The target is aminoglycoside N(6')-acetyltransferase type 1 from Bacillales, an enzyme that inactivates aminoglycoside antibiotics. The site spans helices, strands and loops, and mixes hydrophobic side chains with many acidic ones. The binder is a nanobody. All structures and binding changes here are computed, not measured, and may be mistaken.

Target sequence: MKIRKANEQDCDELVRLMRQLWPDAPEAELIPEVRLGIRSGKMHYFIAETDEAVGFCQLSFRHDYVPGTTASPTAFLEGIYVVETARQQDVATRLVDAASAFARSKGCDELASDTEIENDGSQRFHERIGFREVERTVHYVKKLSRE

Starting nanobody: QVQLVESGGGLVQAGGSLRLSCAASGLDVSDYSMAWFRRAPGKEREFVAAIKAGNFKRYYADSVKGRFTISRDHAKNTVSLQMNSLRPEDTAVYYCAAQSKSNSGYLKNEGSYDYWGQGTRVTVSA

The two are predicted to dock like this:
């Protein structure tokens, strides 16, 4: 099993895996956005492969504040997916390791991510691959009457 | 000078479909979390759907889940809402909204959105 940084020629393989992570995302939307992200240097994708691609992760660098981080820009894990048949083989950890090494080469010392408070599976997954929870937020609003 | 302009509203029979579009200028729809909200007659504005900045994750209000699909077209710099299996209770003015990446990720709160369109009216007849 090999981990490598993706290029534009990997777009079809990436989109195939992305549709499993985000099944509501249409192929017609994913293809041009992935290609543009790679070409522009704004998005960085890593692929885990054997005879075929079995997982990916998506890394960006965010310049705005990211909770729990100490520096800007912040390396941010935007998505990660490993096919079911490969999940017991440390594939996710190796993908995160590759993304982390790339982030360090760009001068970042932290890798951040987020998930929904209701998504227990994603929370357990992040902890399993080395993230620590730093913040939970519940938002409230009261509408004010003008009368 | 950010502008969001909605289109595609109209009158449709229950069970029918409509596709709303939001044309953006002054921002890149891939760099912002984009959302649809709606306001029914006599009601407060409520969350409908959102797509998160930076990735492809989508969020839906429970009342529209499985019937509505939010989409993003980077080449045209538009966000769309495909509305299927429409019901009379979907009658509302629909608004497009944009939120910067720096926001705390609370996508369902209208107060966290920086930019708004003027809305497009959808009427679903029984």
């Amino acid at each position: 099993m090999k981990i490598r940084k993706a290029n534009e020629q990997d777009c079809d393989e990436l989109v195939r895996l992305m549709r499993q992570l985000w099944p509501d995302a249409p192929e017609a939307e994913l293809i041009p956005e992935v290609r543009l992200g790679i070409r522009s240097g704004k998005m960085h994708y890593f692929i885990a492969e054997t005879d075929e691609a079995v997982g990916f992760c998506q890394l960006s660098f965010r310049h705005d504040y990211v909770p729990g981080t100490t520096a800007s820009p912040t390396a941010f894990l935007e998505g990660i997916y490993v096919v079911e048949t490969a999940r017991q083989q440390d594939v996710a950890t190796r993908l995160v390791d590759a993304a982390s090494a790339f982030a360090r080469s760009k001068g970042c010392d932290e890798l951040a991510s987020d998930t929904e408070i209701e998504n227990d599976g994603s929370q357990r997954f992040h902890e399993r691959i080395g993230f620590r929870e730093v913040e939970r937020t519940v938002h409230y609003v009261k509408k004010l009457s003008r009368e | 000078q950010v502008q969001l302009v909605e289109s595609g509203g109209g009158l449709v029979q229950a069970g029918g479909s409509l596709r709303l579009s939001c044309a953006a200028s002054g921002l890149d729809v891939s760099d912002y979390s984009m959302a649809w909200f709606r306001r029914a007659p006599g009601k407060e504005r409520e969350f409908v759907a959102a797509i998160k900045a930076g990735n492809f994750k989508r969020y839906y209000a429970d009342s529209v889940k499985g019937r509505f699909t939010i989409s993003r077209d980077h080449a045209k710099n538009t966000v769309s809402l495909q509305m299927n299996s429409l019901r009379p209770e979907d009658t509302a003015v629909y608004y497009c909204a944009a939120q910067s990446k720096s926001n705390s990720g609370y996508l369902k709160n209208e107060g966290s959105y920086d930019y708004w369109g003027q809305g497009t009216r959808v009427t679903v007849s029984a």

Numbering is sequential along each chain, with no antibody scheme. At the start, the nanobody's CDR2 makes most of the contact, around target Trp22, Glu33 and Glu78, with additions from CDR1, CDR3 and the framework. Each variant is made from and compared with the template, meaning the best design so far.

## Phe56Tyr + Arg58Asn

Phe56Tyr + Arg58Asn, both in CDR2, is predicted to bind more weakly and is dropped. In the template, Phe56 rests against target Met18, Trp22, Leu30 and Glu33, while Arg58 lies along target Asp24 and Ala25 and forms a salt bridge with Glu29. The variant cannot be placed reliably. A hydroxyl in a mostly hydrophobic pocket, the missing positive charge, or both could be responsible.

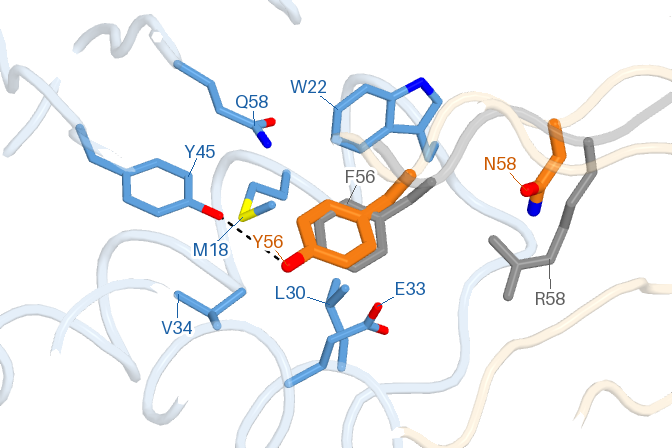
Phe56Tyr + Arg58Asn near target Met18, Trp22, Leu30 and Glu33, with old side chains gray, new ones orange and target residues blue. Here and below, any dashes link polar atoms that lie close in one sampled model; the text follows the consensus of the predictions, so the two can differ.

## Gly54Tyr + Lys57Ala

Computed binding goes up with Gly54Tyr + Lys57Ala in CDR2, and this becomes the template. Gly54 offers only a backbone hydrogen bond to target Gln58. Tyrosine keeps it and lays a ring against target Met43, Arg62 and Glu78. Ala57 gives up the lysine's salt bridge to target Glu116 and most of its contact with Trp22. The added aromatic surface probably outweighs that loss, though neither replacement is tested alone.

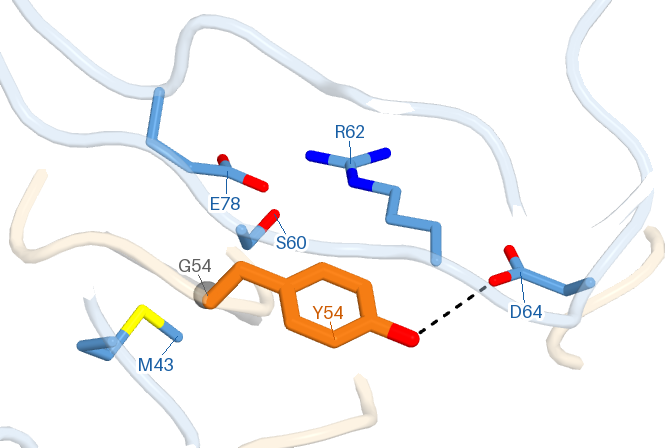
Gly54Tyr with target Met43, Ser60, Arg62 and Glu78.

## Ala53Phe

Ala53Phe is expected to reduce affinity sharply, so alanine stays. This CDR2 residue only grazes target Arg62 and Glu78, and with phenylalanine no dependable complex emerges. There may be no room for a ring here without displacing the loop.

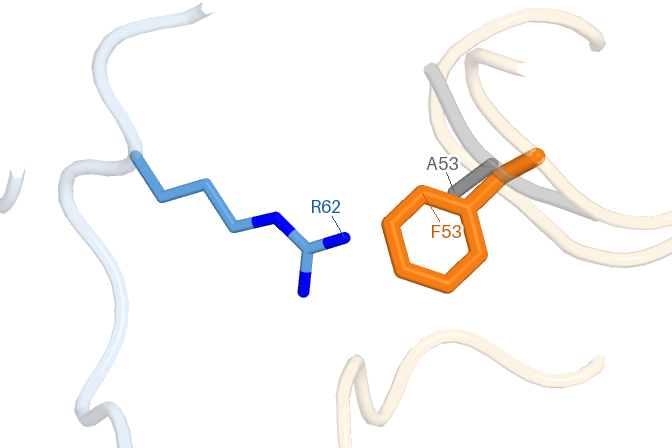
Ala53Phe beside target Arg62.

## Ala57Arg + Lys101His

Ala57Arg + Lys101His leaves computed binding about level, and the template stands. Arg57 restores packing against target Trp22 and the salt bridge to Glu116. In CDR3, His101 meets target Asp64 much as lysine does. The bridge brings no evident gain, perhaps because pairing charges also means stripping water from them.

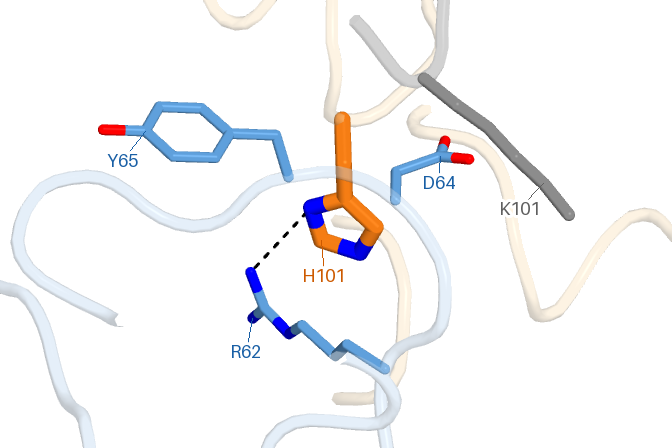
Lys101His with target Arg62, Asp64 and Tyr65.

## Tyr54Gly + Ala57Lys + Lys101Pro + Tyr106Arg

With Tyr54Gly + Ala57Lys + Lys101Pro + Tyr106Arg, predicted affinity hardly moves, and nothing is carried forward. CDR2 reverts to its starting sequence, losing the ring's contacts at 54 and regaining the lysine's with target Trp22 and Glu116. In CDR3, Pro101 only brushes target Arg62 and Asp64, Arg106 stays at the edge of target His139, and Ser104 gains a hydrogen bond to target Asp114. Gains elsewhere may offset the loss of Tyr54.

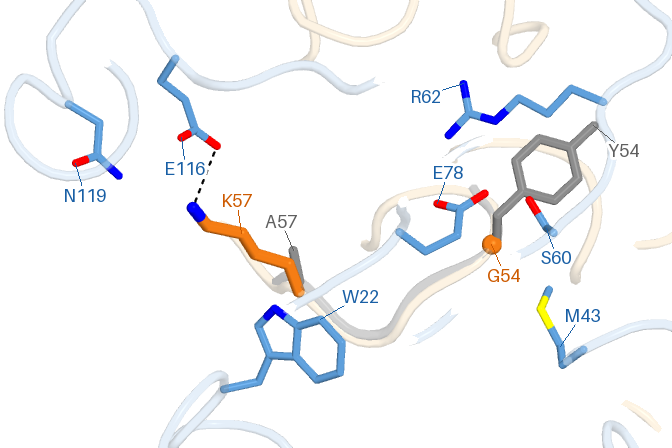
Tyr54Gly + Ala57Lys with target Trp22, Met43, Arg62, Glu78 and Glu116.

## Phe56Ile

The Phe56Ile variant is predicted to bind more weakly and is set aside. Its placement on the target is uncertain, but the single replacement isolates position 56. The smaller, branched isoleucine probably fills the pocket of target Met18, Trp22, Leu30 and Glu33 less well than a flat ring.

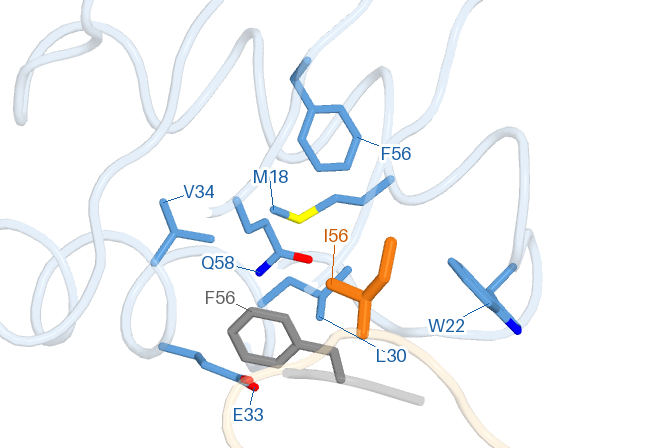
Phe56Ile among target Met18, Trp22, Leu30 and Glu33.

## Phe56Arg + Ala57Tyr

Computed binding goes down steeply with Phe56Arg + Ala57Tyr, and neither is kept. No trustworthy arrangement is found. Arginine would bring a charge into the hydrophobic pocket that holds Phe56, and tyrosine might crowd target Trp22, which Ala57 only skims.

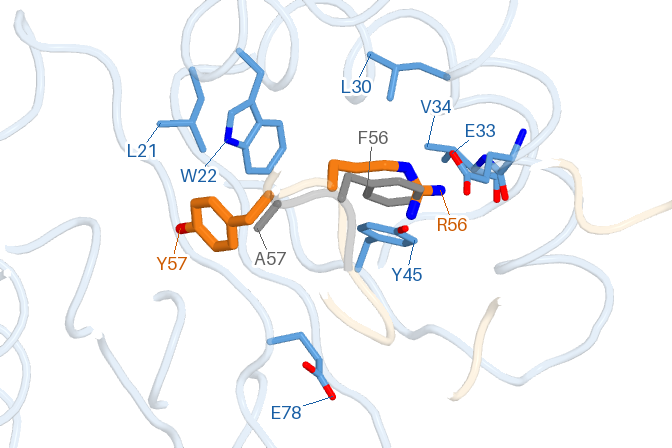
Phe56Arg + Ala57Tyr with target Trp22, Leu30, Glu33 and Glu78.

## Asn55Tyr + Tyr59Phe

Asn55Tyr + Tyr59Phe, in CDR2, is expected to reduce affinity greatly and is dropped. In the template, Asn55 sits against target Trp22 and hydrogen-bonds to the backbone and side chain of Glu78, while Tyr59 hydrogen-bonds to target Glu116. The variant has no well-defined binding position. A bulky ring may not fit at 55, and removing the hydroxyl at 59 could add to the cost.

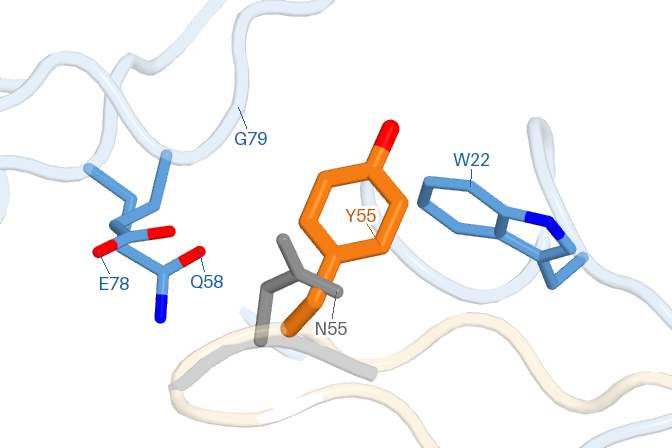
Asn55Tyr with target Trp22, Gln58, Glu78 and Gly79.

## Asn55Val + Phe56Ile + Ala57Val + Tyr59Phe

Asn55Val + Phe56Ile + Ala57Val + Tyr59Phe is predicted to bind about as tightly as the template, which is retained. The nanobody shifts, with Val55, Ile56 and Val57 all against target Trp22 and Ile56 also reaching target Met18 and Leu30. The hydrogen bonds from 55 and 59 vanish, as does the bridge from Lys52 to target Asp114, and Arg58 switches from target Glu29 to Glu33.

Phe56Ile is unfavorable alone but tolerated here, possibly because its hydrophobic neighbors support a different fit. The result also suggests that bulk at 55 troubles the previous variant more than lost hydrogen bonds do.

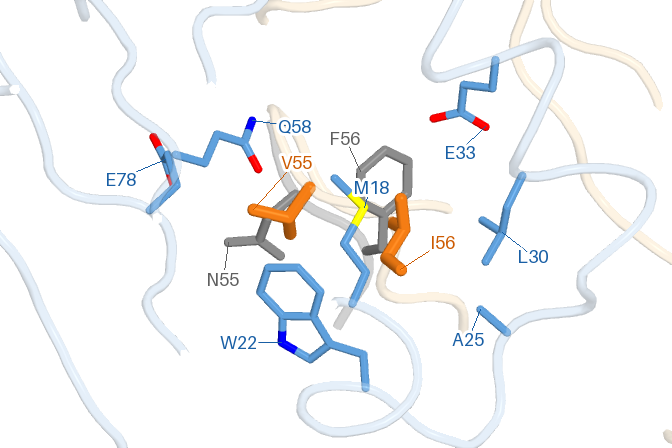
Phe56Ile + Asn55Val with target Met18, Trp22, Leu30 and Glu78.

## Ser30Thr + Lys101Pro

Ser30Thr + Lys101Pro is expected to enhance affinity, and both join the template. In CDR1, Thr30 keeps the serine's now faint contact with target Glu33 and also brushes Lys42. Pro101 takes over the lysine's contact with target Asp64, and Asn55 loses a hydrogen bond to target Glu78. These contacts do not explain the gain. Proline may stiffen CDR3, but its share cannot be separated from the threonine's.

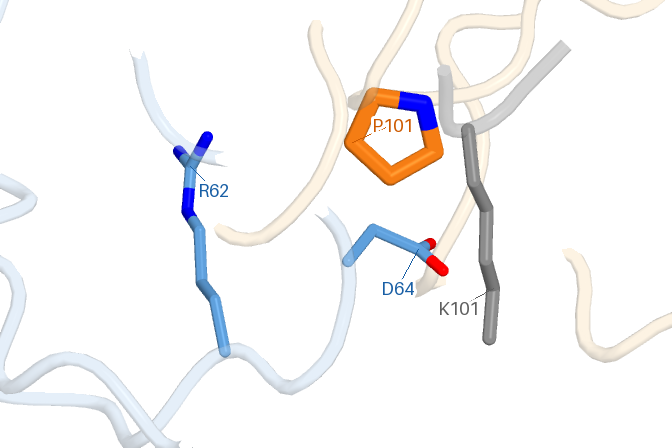
Lys101Pro with target Arg62 and Asp64.

## Lys108Pro

Computed binding is essentially unchanged by Lys108Pro, so lysine remains. Neither residue makes lasting contact with the target from this part of CDR3.

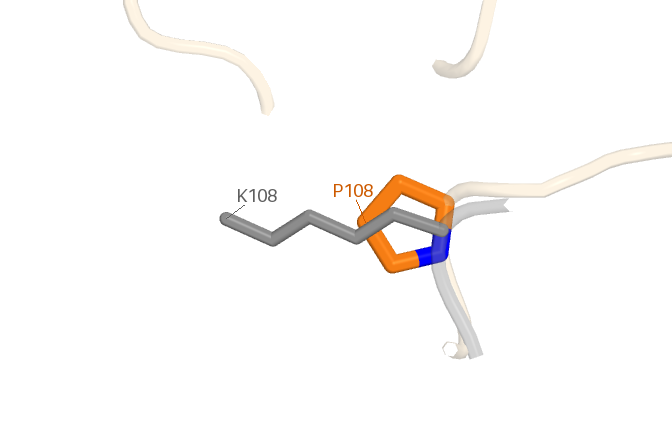
Lys108Pro, with no target residue near enough to draw.

## Tyr54Gly + Phe56Gly

The Tyr54Gly + Phe56Gly variant is predicted to bind far more weakly and is discarded. It removes the ring facing target Met43, Arg62 and Glu78 along with the ring in the target's Trp22 pocket, and the complex can no longer be modelled with confidence. Lost packing and a floppier CDR2 are both plausible causes.

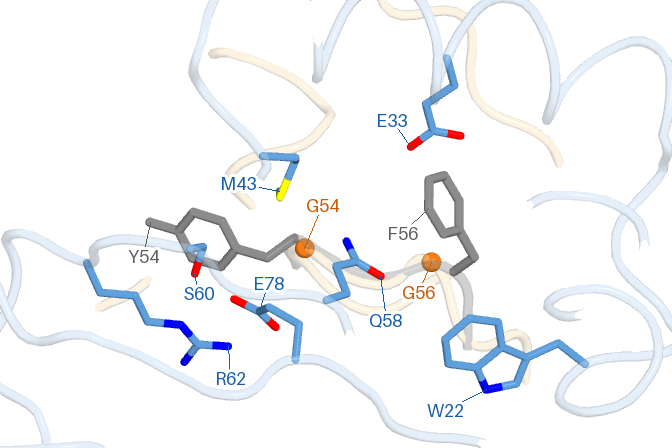
Tyr54Gly + Phe56Gly with target Trp22, Glu33, Met43 and Arg62.

## Ala53Gly + Gln99Arg + Asn103Tyr + Tyr106Arg

With Ala53Gly + Gln99Arg + Asn103Tyr + Tyr106Arg, computed binding goes up, giving a new template. Where Tyr106 only grazes target His139, arginine forms a salt bridge with target Glu118. Gly53 remains in light contact with target Arg62 and Glu78, and CDR3 positions 99 and 103 have no stable partner before or after.

Elsewhere, Thr30 and Ser102 gain hydrogen bonds to target Lys42 and Arg62 respectively, while CDR2 loses contacts with target Asp114, Met43 and the Glu78 backbone. Added positive charge may suit this acidic surface, but no single replacement can be credited.

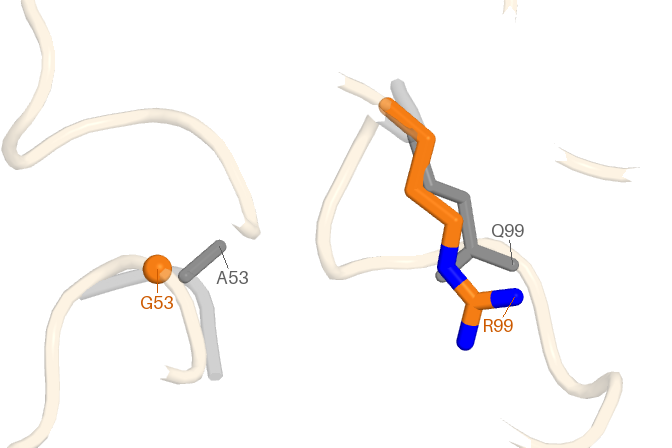
Ala53Gly + Gln99Arg, with no target residue close enough to show.

## Leu107Tyr

Leu107Tyr in CDR3 is predicted to bind more tightly and is carried forward. Neither side chain holds a contact with the target, so the effect is presumably indirect, perhaps through loop shape. Pro101 gains a backbone hydrogen bond to target Arg62. Lys52 recovers its salt bridge with target Asp114, although it also comes near the like charge of Arg62.

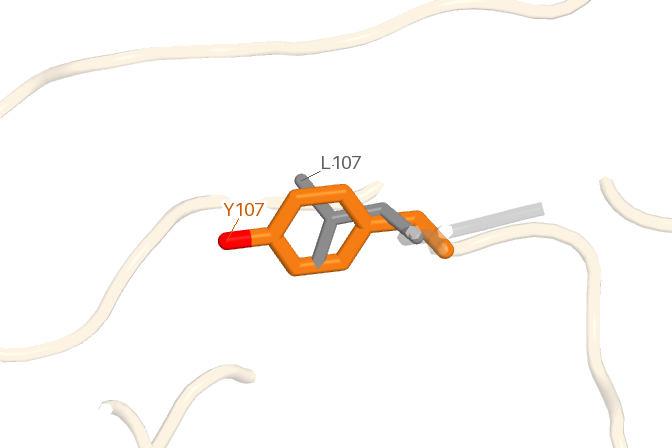
Leu107Tyr, with no target residue within drawing range.

## Tyr54Ser + Ser102Val

Tyr54Ser + Ser102Val is expected to reduce affinity substantially and is not adopted. Ser54 keeps the backbone hydrogen bond to target Gln58 but loses the ring's packing against Met43, Ser60, Arg62 and Glu78. In the template's CDR3, Ser102 hydrogen-bonds to target Arg62 and Asp64 and touches Val66. Valine, lacking a hydroxyl, makes only a backbone hydrogen bond to target Arg62. Both losses probably matter.

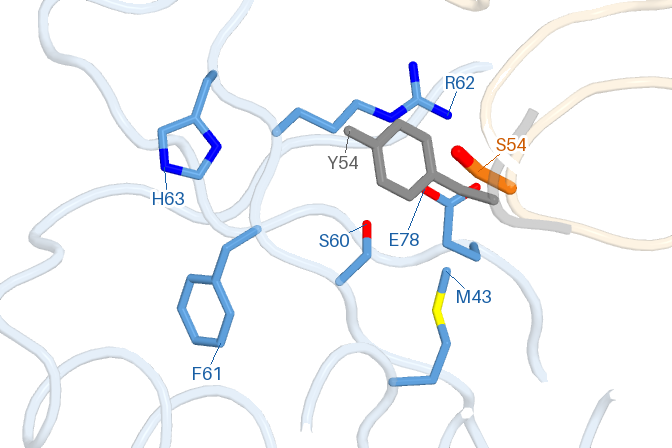
Tyr54Ser with target Met43, Ser60, Arg62 and Glu78.

## Tyr54Gly + Phe56Gly on the Tyr107 template

Applied to this template, Tyr54Gly + Phe56Gly again sends computed binding far down and is rejected. This time the contacts can be read: Gly54 only skims target Met43, Gln58 and Glu78, and Gly56 leaves the target's Trp22 pocket empty. CDR3 also loosens its hold on target Asp64. New hydrogen bonds from the nanobody's Asn55 and Tyr59 apparently cannot make up for the rings.

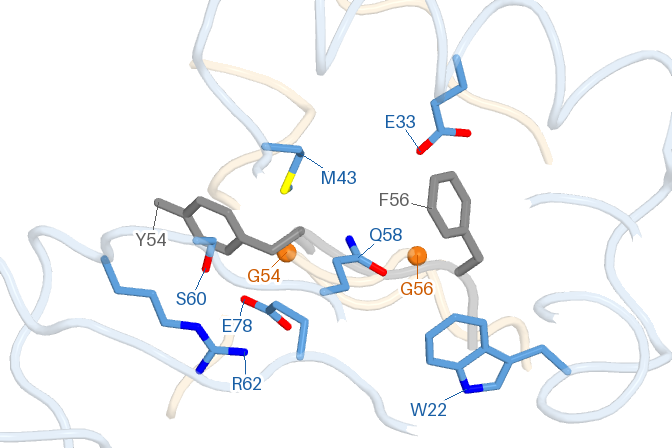
Tyr54Gly + Phe56Gly with target Trp22, Met43, Gln58 and Glu78.

## Lys52Gln + Phe56Met + Pro101Leu + Arg106Leu

Lys52Gln + Phe56Met + Pro101Leu + Arg106Leu is predicted to bind much more weakly, so the template stays. Gln52 avoids the like charge of target Arg62 but forfeits the bridge to Asp114. Met56 reaches target Trp22, Leu30 and Glu33 but not Met18. Leu101 makes only glancing contact with target Arg62 and Asp64, and neighboring Ser102 loses hydrogen bonds to both. Position 106 has no persistent partner in either template or variant. The cost is probably spread over CDR2 and CDR3.

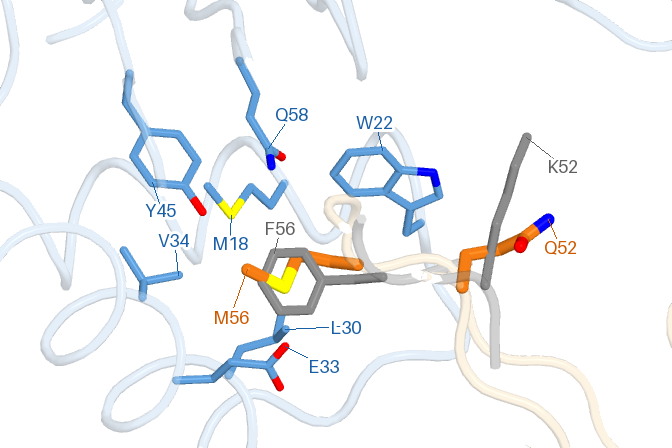
Phe56Met + Lys52Gln with target Met18, Trp22, Leu30 and Glu33.

## The resulting design

The best design is the Leu107Tyr variant, which is predicted to bind far more tightly than the start. It carries Ser30Thr + Ala53Gly + Gly54Tyr + Lys57Ala + Gln99Arg + Lys101Pro + Asn103Tyr + Tyr106Arg + Leu107Tyr, and its interface is modelled with confidence.

Final nanobody: QVQLVESGGGLVQAGGSLRLSCAASGLDVTDYSMAWFRRAPGKEREFVAAIKGYNFARYYADSVKGRFTISRDHAKNTVSLQMNSLRPEDTAVYYCAARSPSYSGRYKNEGSYDYWGQGTRVTVSA

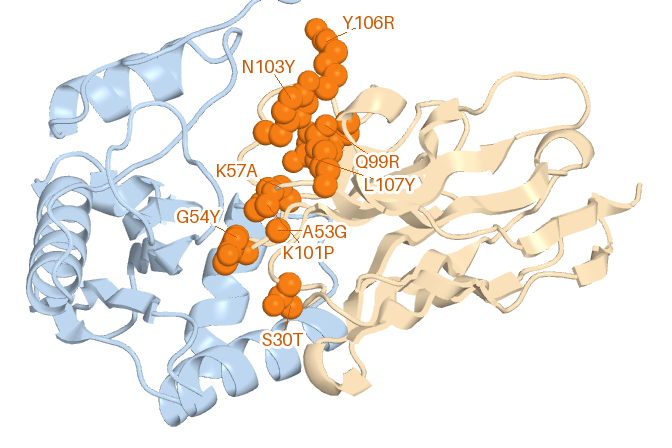
The whole final complex, with the target pale blue, the nanobody pale orange and side chains that differ from the start as orange spheres.

## What the target wants

The predictions favor an aromatic core in CDR2: Phe56 in the pocket of target Met18, Trp22 and Leu30, and Tyr54 across target Met43, Ser60, Arg62 and Glu78. Their neighbors do best when compact, with glycine or alanine at 53 and asparagine at 55, where valine is tolerated in a more hydrophobic loop. Position 57 needs no salt bridge.

In CDR3, the favored design sets Pro101 and a small hydrogen-bonding Ser102 against target Arg62 and Asp64, with Tyr107 apparently helping indirectly. Complementary charges surround the core, though none is tested alone: Asp28 and Asp31 face target Lys42, Lys52 faces target Asp114, Arg58 faces target Glu29, and framework Arg72 faces target Glu33.

The predictions argue against a bulky ring at 53, isoleucine alone at 56, and removing the rings at 54 and 56 together. Variants with several replacements also caution against a ring at 55, a polar or charged side chain at 56, and shrinking Tyr54 while removing the hydroxyl at 102.